# Mutating a minibinder against a bacterial glyoxalase/fosfomycin resistance/dioxygenase domain-containing protein

Target sequence: MNISLLVIRCQNIEVSKDFYELLGLSFVKEKHGSGLSHYSCEHNGCVFELYPNKGKPPQDKNRLGFKVSNREEILRSITKADSYEFSGNIIYVLTDPDGRKVELSE

Starting binder sequence: MKYKIYKKKGKLYVEIKNDDDDYPNIVRLDDGDGWFWFPVLDPETGEYIYVDADELLEMFADEIEEQ

Co-folded model of the target and the binder:
Amino acid sequence: MNISLLVIRCQNIEVSKDFYELLGLSFVKEKHGSGLSHYSCEHNGCVFELYPNKGKPPQDKNRLGFKVSNREEILRSITKADSYEFSGNIIYVLTDPDGRKVELSE
Amino acid sequence: MKYKIYKKKGKLYVEIKNDDDDYPNIVRLDDGDGWFWFPVLDPETGEYIYVDADELLEMFADEIEEQ
């Protein structure tokens, strides 16, 4: 069993959308009934969503990871990325607008 | 950090809430393709553990609620 949905809270969903689009993700703005407007990204039935947080910064220290197909190209457009080695592989780490660490692998 | 695990319409959900936040992060576990992951912070070591869905289910097997 794997993760098929991830919902995170963002201080500003527009800023977060712009960040995650740099990773090659594509978002659609959605609203379900009288609910909050949010961004949704779908890849092969797996969904990543950005929800507002009443204008407050989220305080979680959770880490995220994404498997991307063009990591080298993404890293050329980003001037600041950390890296570390795990099991003979290099893992690159970015920081999202709310301070979460975001791991990129291929 | 608090975890709430439940089934809704046959799918397994995990809500992960920091004590200082108003809202949880939400994870659904089923037959996803491994496109992303969400490591869990071990409060005893301060290190992230890459818990897969089967390990998470085993850790909380007695706490799953039907929704």

All structures and mutational effects described here were computed, not measured in experiments.

## Round 1: Lysine in place of Leu29, phenylalanine in place of Tyr50

These binder mutations were computed to be strongly unfavorable, and the starting design remained the parent. Leu29 had rested against target Met1, while Tyr50 had grazed target Arg63. The variant could not be placed reliably on the target, so its contacts were unknown. Putting a charge beside the nonpolar methionine was one plausible cause.

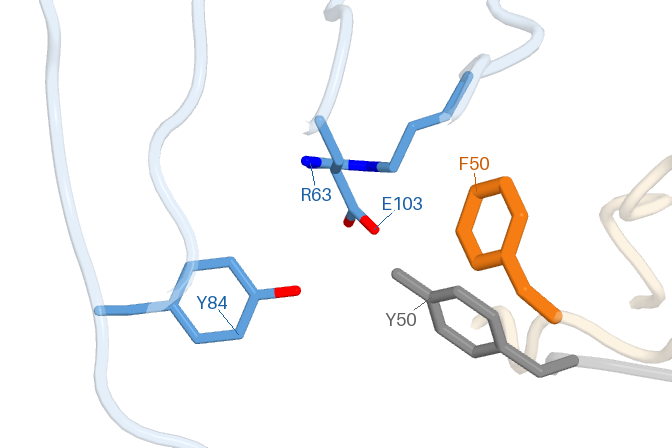
Phenylalanine in place of Tyr50, overlaid on the parent's pose near target Arg63, Tyr84 and Glu103, with the old side chain gray, the new one orange and target residues blue. Only one of the repeated predictions is pictured each time, with dashes for its possible hydrogen bonds; the discussion ignores those that don't recur across predictions.

## Round 2: Proline in place of Gly32, asparagine in place of Phe36

A large predicted loss followed, with no dependable model of the complex. The backbone of Gly32 had hydrogen-bonded to target Asn2, and Phe36 had lain against target Ile3 and Leu6. Proline may have distorted the loop, or polar asparagine may have suited the hydrophobic patch poorly.

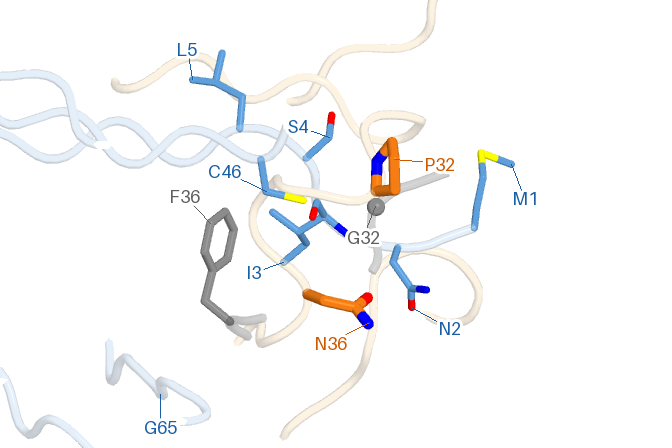
Proline in place of Gly32 and asparagine in place of Phe36, overlaid on the parent's pose near target Asn2, Ile3 and Gly65.

## Round 3: Glutamate in place of Tyr23, isoleucine in place of Asp54

This pair was predicted to diminish binding sharply. Tyr23 had leaned on target Arg9 and Lys54, and Asp54 had just reached target Met1. Although glutamate might seem a good match for two basic residues, it lacks the broad packing surface of a ring. The variant's placement was too uncertain to test that explanation.

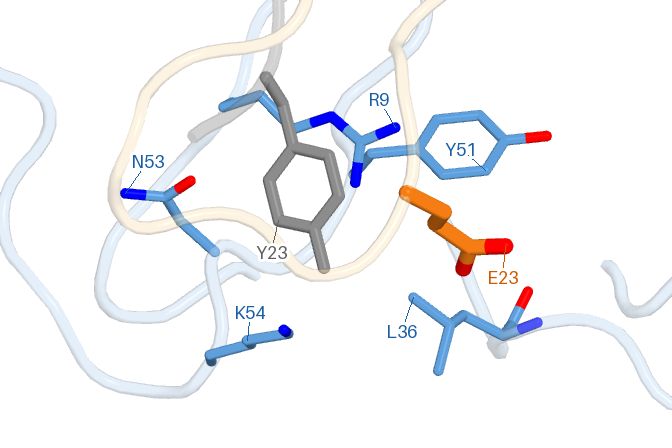
Glutamate in place of Tyr23, overlaid on the parent's pose near target Arg9, Tyr51 and Lys54.

## Round 4: Proline in place of Asn18, methionine in place of Phe36

The result was a predicted gain, and both mutations entered the parent. Asn18 had touched target Gln59, whereas Pro18 also reached target Asp60. Met36 kept phenylalanine's contacts with target Ile3 and Leu6 and added target Asn62 and Leu64, suggesting that a flexible hydrophobic chain fitted this surface well.

Elsewhere, binder Asp21 lost a hydrogen bond to the backbone of target Asp60 but also escaped that residue's like charge, and the binder's own Met1 came into contact with it. The contributions of the two mutations could not be separated.

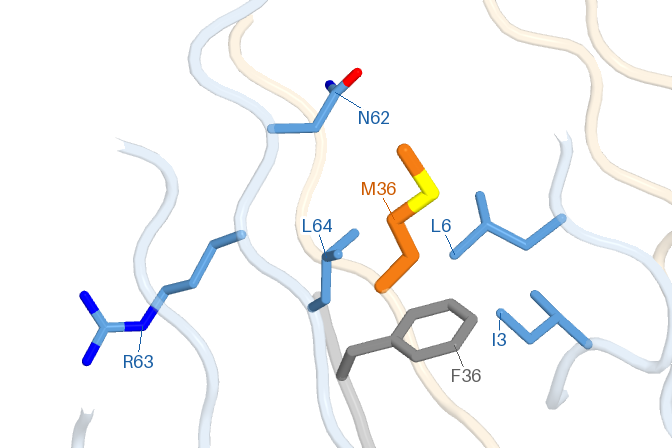
Methionine in place of Phe36 among target Ile3, Leu6, Asn62 and Leu64, with the old binder overlaid on the new pose.

## Round 5: Leucine in place of Gly32, glycine in place of Trp37

Together these were computed to be highly unfavorable, leaving the binding mode unresolved. Trp37 had met target Arg63 through both packing and a backbone hydrogen bond, and Gly32 had bonded to target Asn2. Glycine removed the large ring and may have loosened the strand, while leucine may have strained the loop.

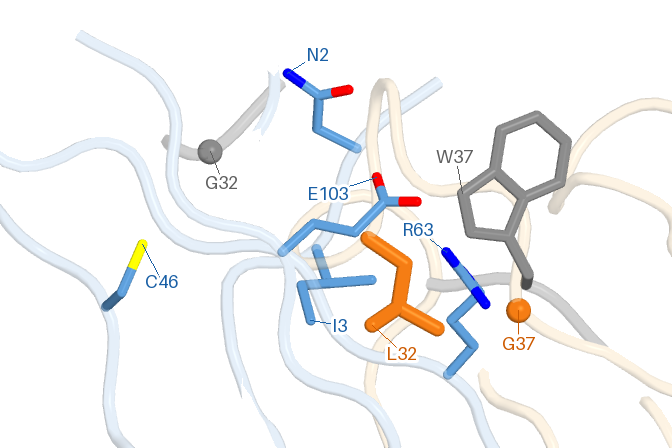
Leucine in place of Gly32 and glycine in place of Trp37, overlaid on the parent's pose near target Asn2, Arg63 and Glu103.

## Round 6: Glutamine in place of Asp21, serine in place of Trp35

These mutations were predicted to diminish binding and were dropped. Trp35 had spread across target Gly65, Phe66, Lys67, Glu103 and Ser105, hydrogen-bonding to the glutamate. Serine retained only the packing and backbone bond with target Gly65. Gln21 kept aspartate's bond to the backbone of target Gln59 and newly touched target Arg9. The smaller surface at position 35 may have contributed, though its effect was not isolated.

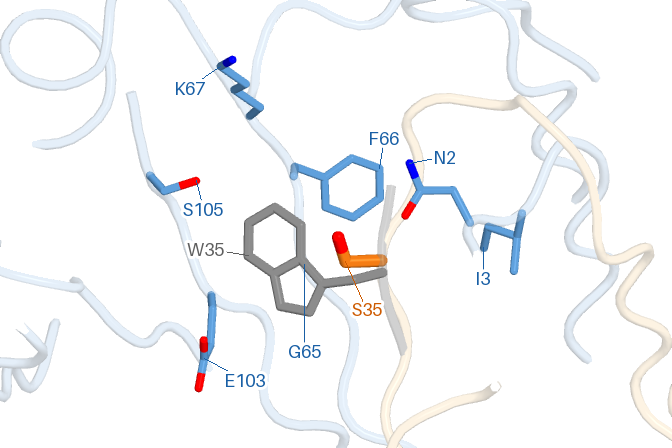
Serine in place of Trp35 beside target Gly65, Phe66, Lys67 and Glu103.

## Round 7: Glutamate in place of Tyr13, phenylalanine in place of Asp54

The predicted loss was large, and no credible complex emerged. Tyr13 had only brushed target Leu5, but Asp54 in this parent had hydrogen-bonded to the backbone of target Met1. A phenylalanine side chain cannot make that bond, which offered one possible explanation.

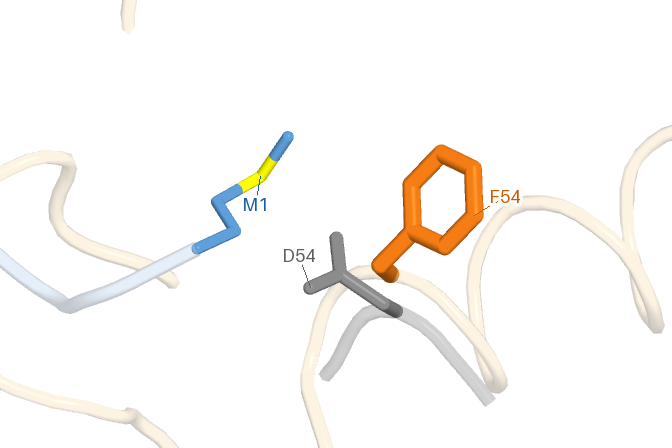
Phenylalanine in place of Asp54, overlaid on the parent's pose beside target Met1.

## Round 8: Serine in place of Asp21, glutamine in place of Asp22

Removing both acidic side chains was computed to be very unfavorable. Asp22 had formed salt bridges with target Lys54 and Lys56, while Asp21 had contacted target Pro58 and Gln59. The new contacts could not be established, but a less acidic loop probably complemented the lysines less well.

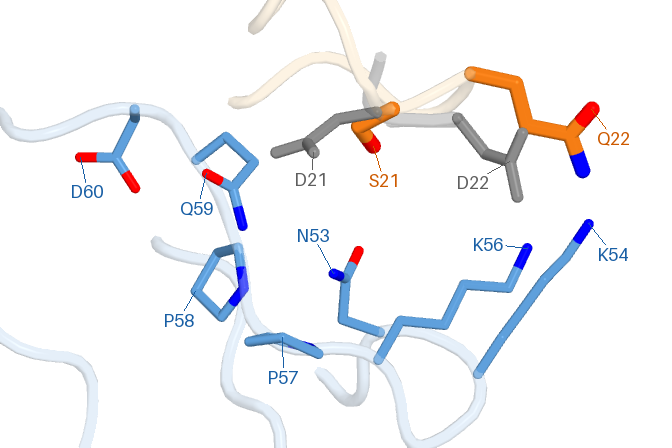
Serine in place of Asp21 and glutamine in place of Asp22, overlaid on the parent's pose near target Lys54, Lys56 and Gln59.

## Round 9: Methionine in place of Ile16, isoleucine in place of Pro18

This combination brought a steep predicted loss and an uncertain binding position. Pro18 had sat against target Gln59 and Asp60, and Ile16 had made marginal contact with target Asn62. Proline's rigidity may have helped shape the loop, but these modest contacts did not explain so large an effect.

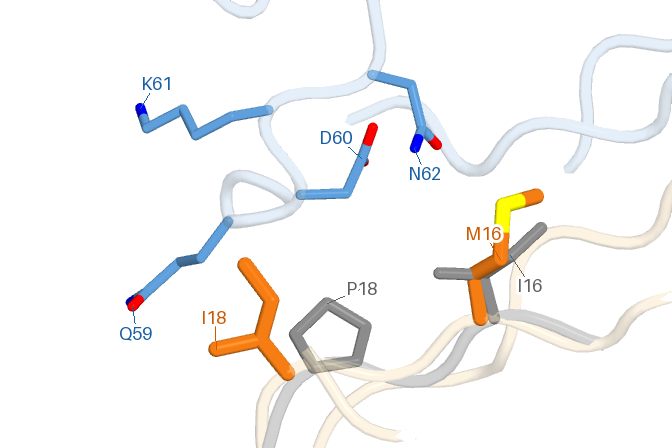
Methionine in place of Ile16 and isoleucine in place of Pro18 near target Gln59, Asp60 and Asn62.

## Round 10: Lysine in place of Val27, histidine in place of Trp35

The pair was predicted to diminish binding greatly, and gave no trustworthy arrangement of the chains. Val27 had nestled against target Ile3, a nonpolar neighbor likely to disfavor lysine's charge. Histidine also offered less surface than tryptophan to the patch around target Phe66.

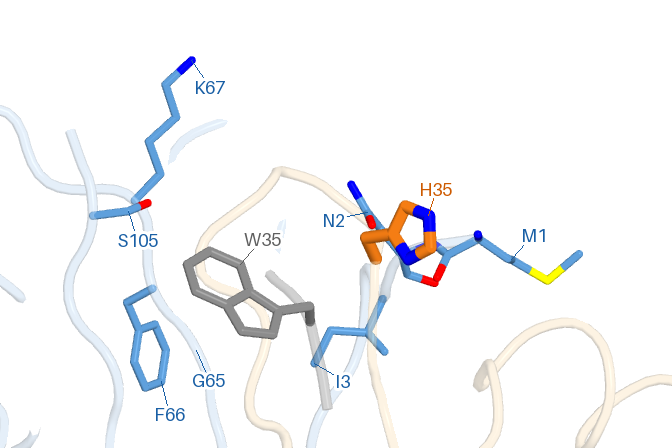
Histidine in place of Trp35, overlaid on the parent's pose near target Gly65, Phe66 and Lys67.

## Round 11: Valine in place of Arg28, glutamine in place of Asp30

Here the computed effect was severely unfavorable. Arg28 had paired its backbone with target Ser4 and Leu5, and Asp30 with target Asn2, as neighboring strands do in a sheet. Both side chains had also hydrogen-bonded to target Ser4. Changing them may have weakened support for the pairing, although no reliable model was available to show this.

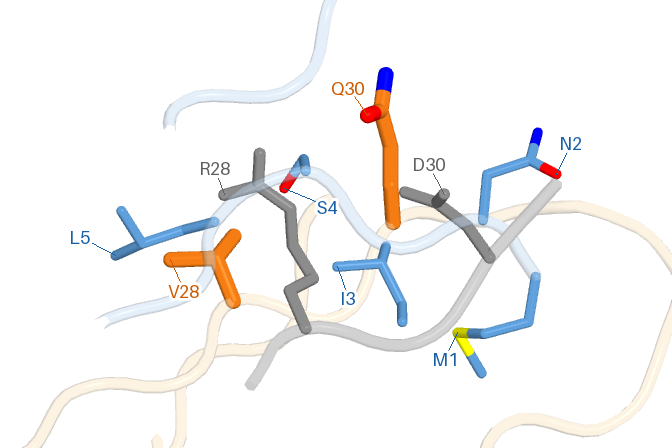
Valine in place of Arg28 and glutamine in place of Asp30 along target Met1 to Leu5.

## Round 12: Leucine in place of Asp22, aspartate in place of Asn25

A major predicted loss resulted, with the binder's position undetermined. Asn25 had touched target Ile8 and hydrogen-bonded to target Asp60, Asn62 and the Arg9 backbone. Aspartate lacks asparagine's donor group and would probably repel target Asp60. Leucine, meanwhile, could not preserve the salt bridges from Asp22 to target Lys54 and Lys56.

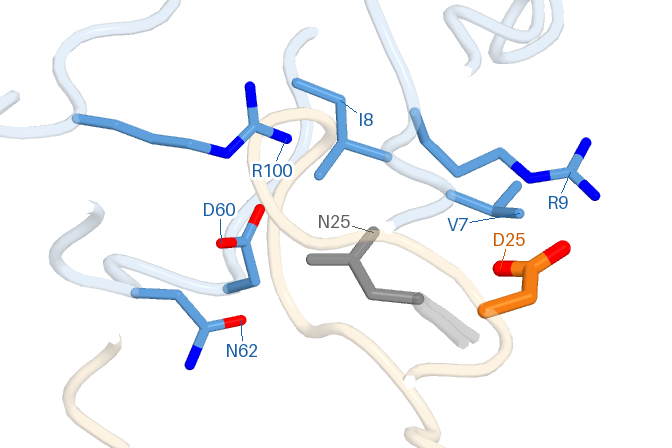
Aspartate in place of Asn25, overlaid on the parent's pose near target Ile8, Arg9, Asp60 and Asn62.

## Round 13: Methionine in place of Gly34, tyrosine in place of Pro39

The pair was predicted to boost binding greatly, and both mutations were carried forward. Gly34 had offered only a backbone bond to target Ile3. Methionine kept it and added packing against target Ile3, Ser4, Leu6, Phe48 and Phe66, apparently filling a largely hydrophobic space that glycine had left empty.

Pro39 had rested on target Asn62, whereas Tyr39 bonded to that residue through its backbone and lay against target Lys61. New backbone bonds also joined binder Asp30 to target Ile3 and binder Asp33 to target Lys67, while binder Asp21 lost its contacts with target Pro58 and Gln59. Better burial and more extensive strand pairing plausibly acted together, but neither mutation was tested alone.

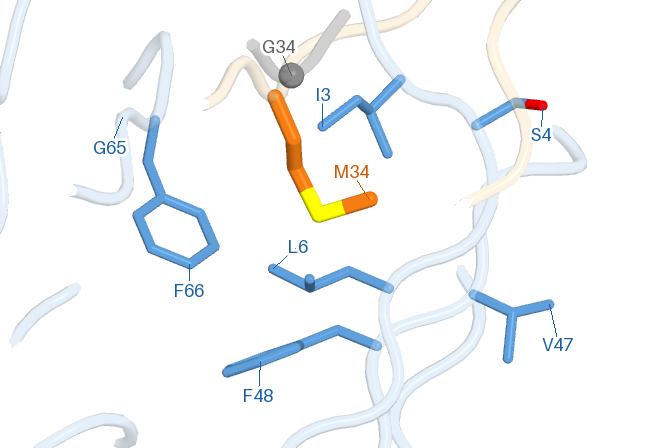
Methionine in place of Gly34 among target Ile3, Leu6, Phe48 and Phe66.

## Round 14: Methionine in place of Trp35, phenylalanine in place of Met36

This variant was computed to be unfavorable and was set aside. Met35 still touched target Gly65 and Phe66 but lost tryptophan's contacts with target Lys67, Glu103 and Ser105. Met36 in this parent had touched only target Asn62, and Phe36 added target Ile3, Leu6 and Leu64. However, the backbone bonds from binder Asp33 to target Lys67 and from binder Tyr39 to target Asn62 disappeared. Extra local packing may have come at the expense of the neighboring fit.

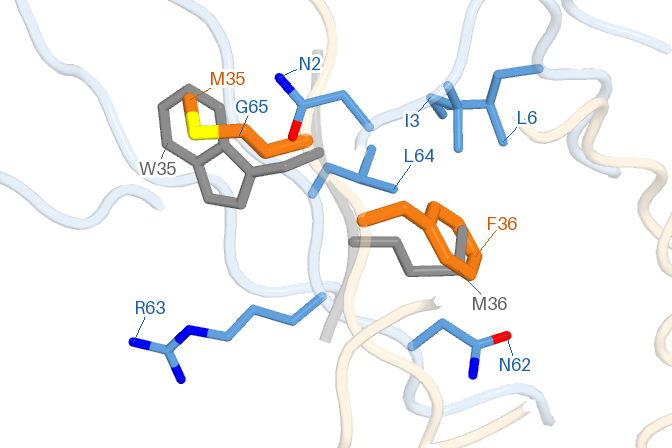
Methionine in place of Trp35 and phenylalanine in place of Met36 near target Ile3, Leu6, Asn62 and Gly65.

## Round 15: Histidine in place of Asp31, leucine in place of Asp54

The outcome was a heavy predicted loss, without a well-defined complex. Asp31 had merely skimmed target Asn2, Ile3 and Ser4, while Asp54 had bonded to the backbone of target Met1. A hydrophobic residue at position 54 had again accompanied a large loss, suggesting a preference for polarity, although a second mutation was present each time.

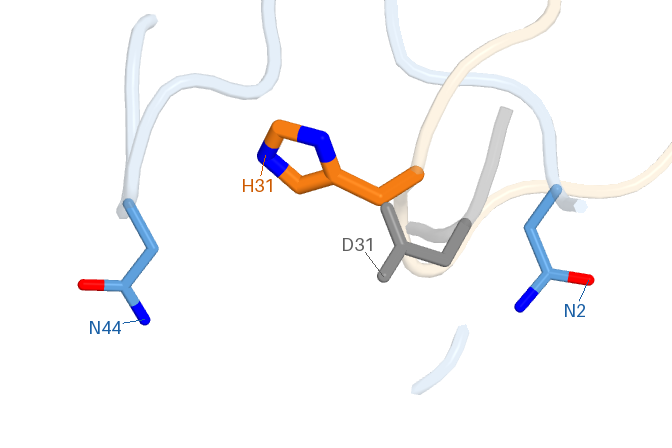
Histidine in place of Asp31 near target Asn2 and Asn44.

## Round 16: Asparagine in place of Asp30, serine in place of Asp33

Predicted binding was essentially unchanged, and the parent was retained. Asn30 preserved the backbone bonds to target Asn2 and Ile3. Ser33 kept the backbone bond to target Lys67, though not the packing against it. These positions appeared to act mainly through the backbone, with little need for negative charge.

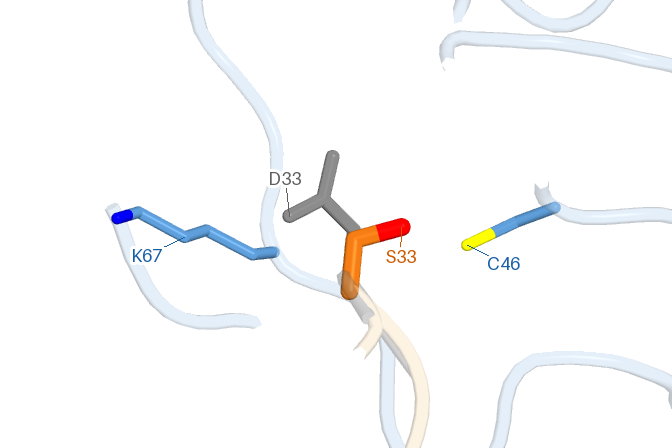
Serine in place of Asp33 near target Cys46 and Lys67.

## Round 17: Arginine in place of Trp35, isoleucine in place of Glu65

These mutations were computed to be roughly neutral and were not adopted. Arg35 kept the backbone bond to target Gly65 and touched target Asn2, but gave up tryptophan's broad packing and its bond to target Glu103. Binder position 65 made no consistent contact in either form. Renewed contacts from binder Asp21 to target Pro58 and Gln59 may have compensated. Tryptophan was evidently replaceable in this setting, so lost packing alone was an incomplete account of the earlier variants at position 35.

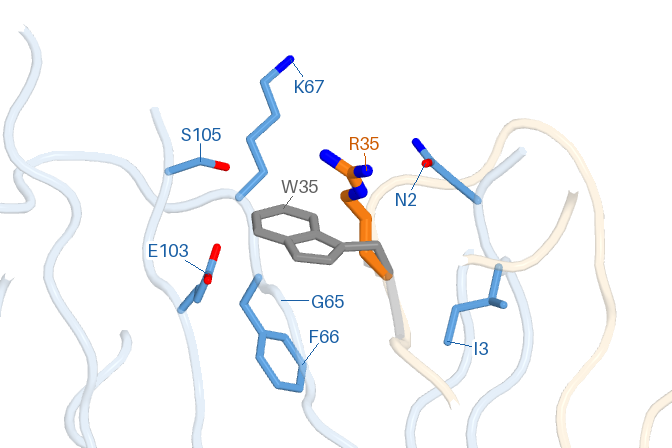
Arginine in place of Trp35 near target Asn2, Gly65, Phe66 and Glu103.

## Round 18: Arginine in place of Asp30, glutamine in place of Met34

A large predicted loss accompanied this pair, and the binder found no convincing placement. Asp30 had paired with the backbone of target Asn2 and Ile3, while Met34 had lodged among target Ile3, Leu6, Phe48 and Phe66. Glutamine resembles methionine in size, but its amide was probably costly to bury there. The bulky arginine may also have interfered.

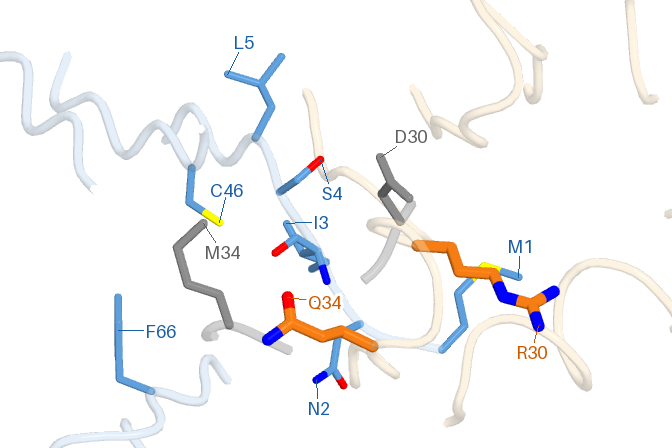
Arginine in place of Asp30 and glutamine in place of Met34, overlaid on the parent's pose near target Asn2, Ile3 and Phe66.

## The resulting design

The best design came from round 13 and was predicted to bind far better than the starting one, with a confidently modelled interface. It carried proline in place of Asn18, methionine in place of Gly34, methionine in place of Phe36 and tyrosine in place of Pro39.

Final binder sequence: MKYKIYKKKGKLYVEIKPDDDDYPNIVRLDDGDMWMWFYVLDPETGEYIYVDADELLEMFADEIEEQ

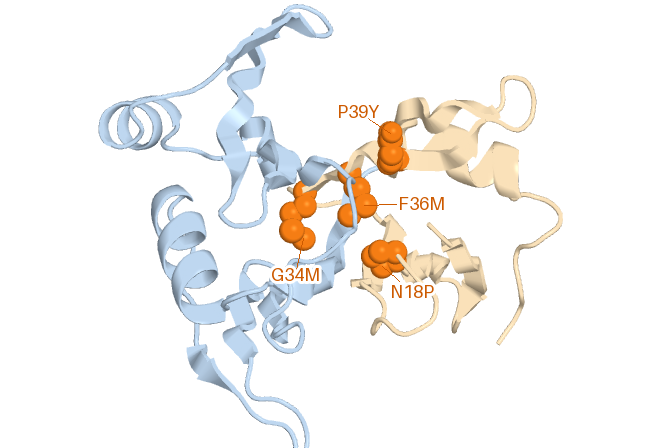
The whole final complex, with the target pale blue, the binder pale orange and the side chains that differ from the start as orange spheres.

## What the predictions favored

The modelled interface rested on two binder strands. Residues 26 to 30 paired with the target backbone between Asn2 and Val7, while residues 34, 35 and 37 paired with target Ile3, Gly65 and Arg63, respectively. On this framework, the predictions favored nonpolar side chains toward the target's hydrophobic residues: methionine at 34 and 36, with Val27 and Leu29 retained. Pro18 and Tyr39 accompanied the gains and contacted the target loop from Gln59 to Asn62. Tryptophan remained at 35 and 37, although one variant tolerated arginine at 35.

Around this core, the predictions favored keeping Tyr23 against target Arg9, a neutral amide at 25 beside target Asp60, Arg28 by target Ser4, an acid at 22 and a hydrogen-bond acceptor at 54. Small, neutral polar residues were tolerated at 30 and 33. The changes to avoid appeared to be charged or polar groups at 27, 29, 34 and 36, hydrophobic residues at 54, and replacement of Gly32. Because every round paired two mutations, each single-position preference remained an inference.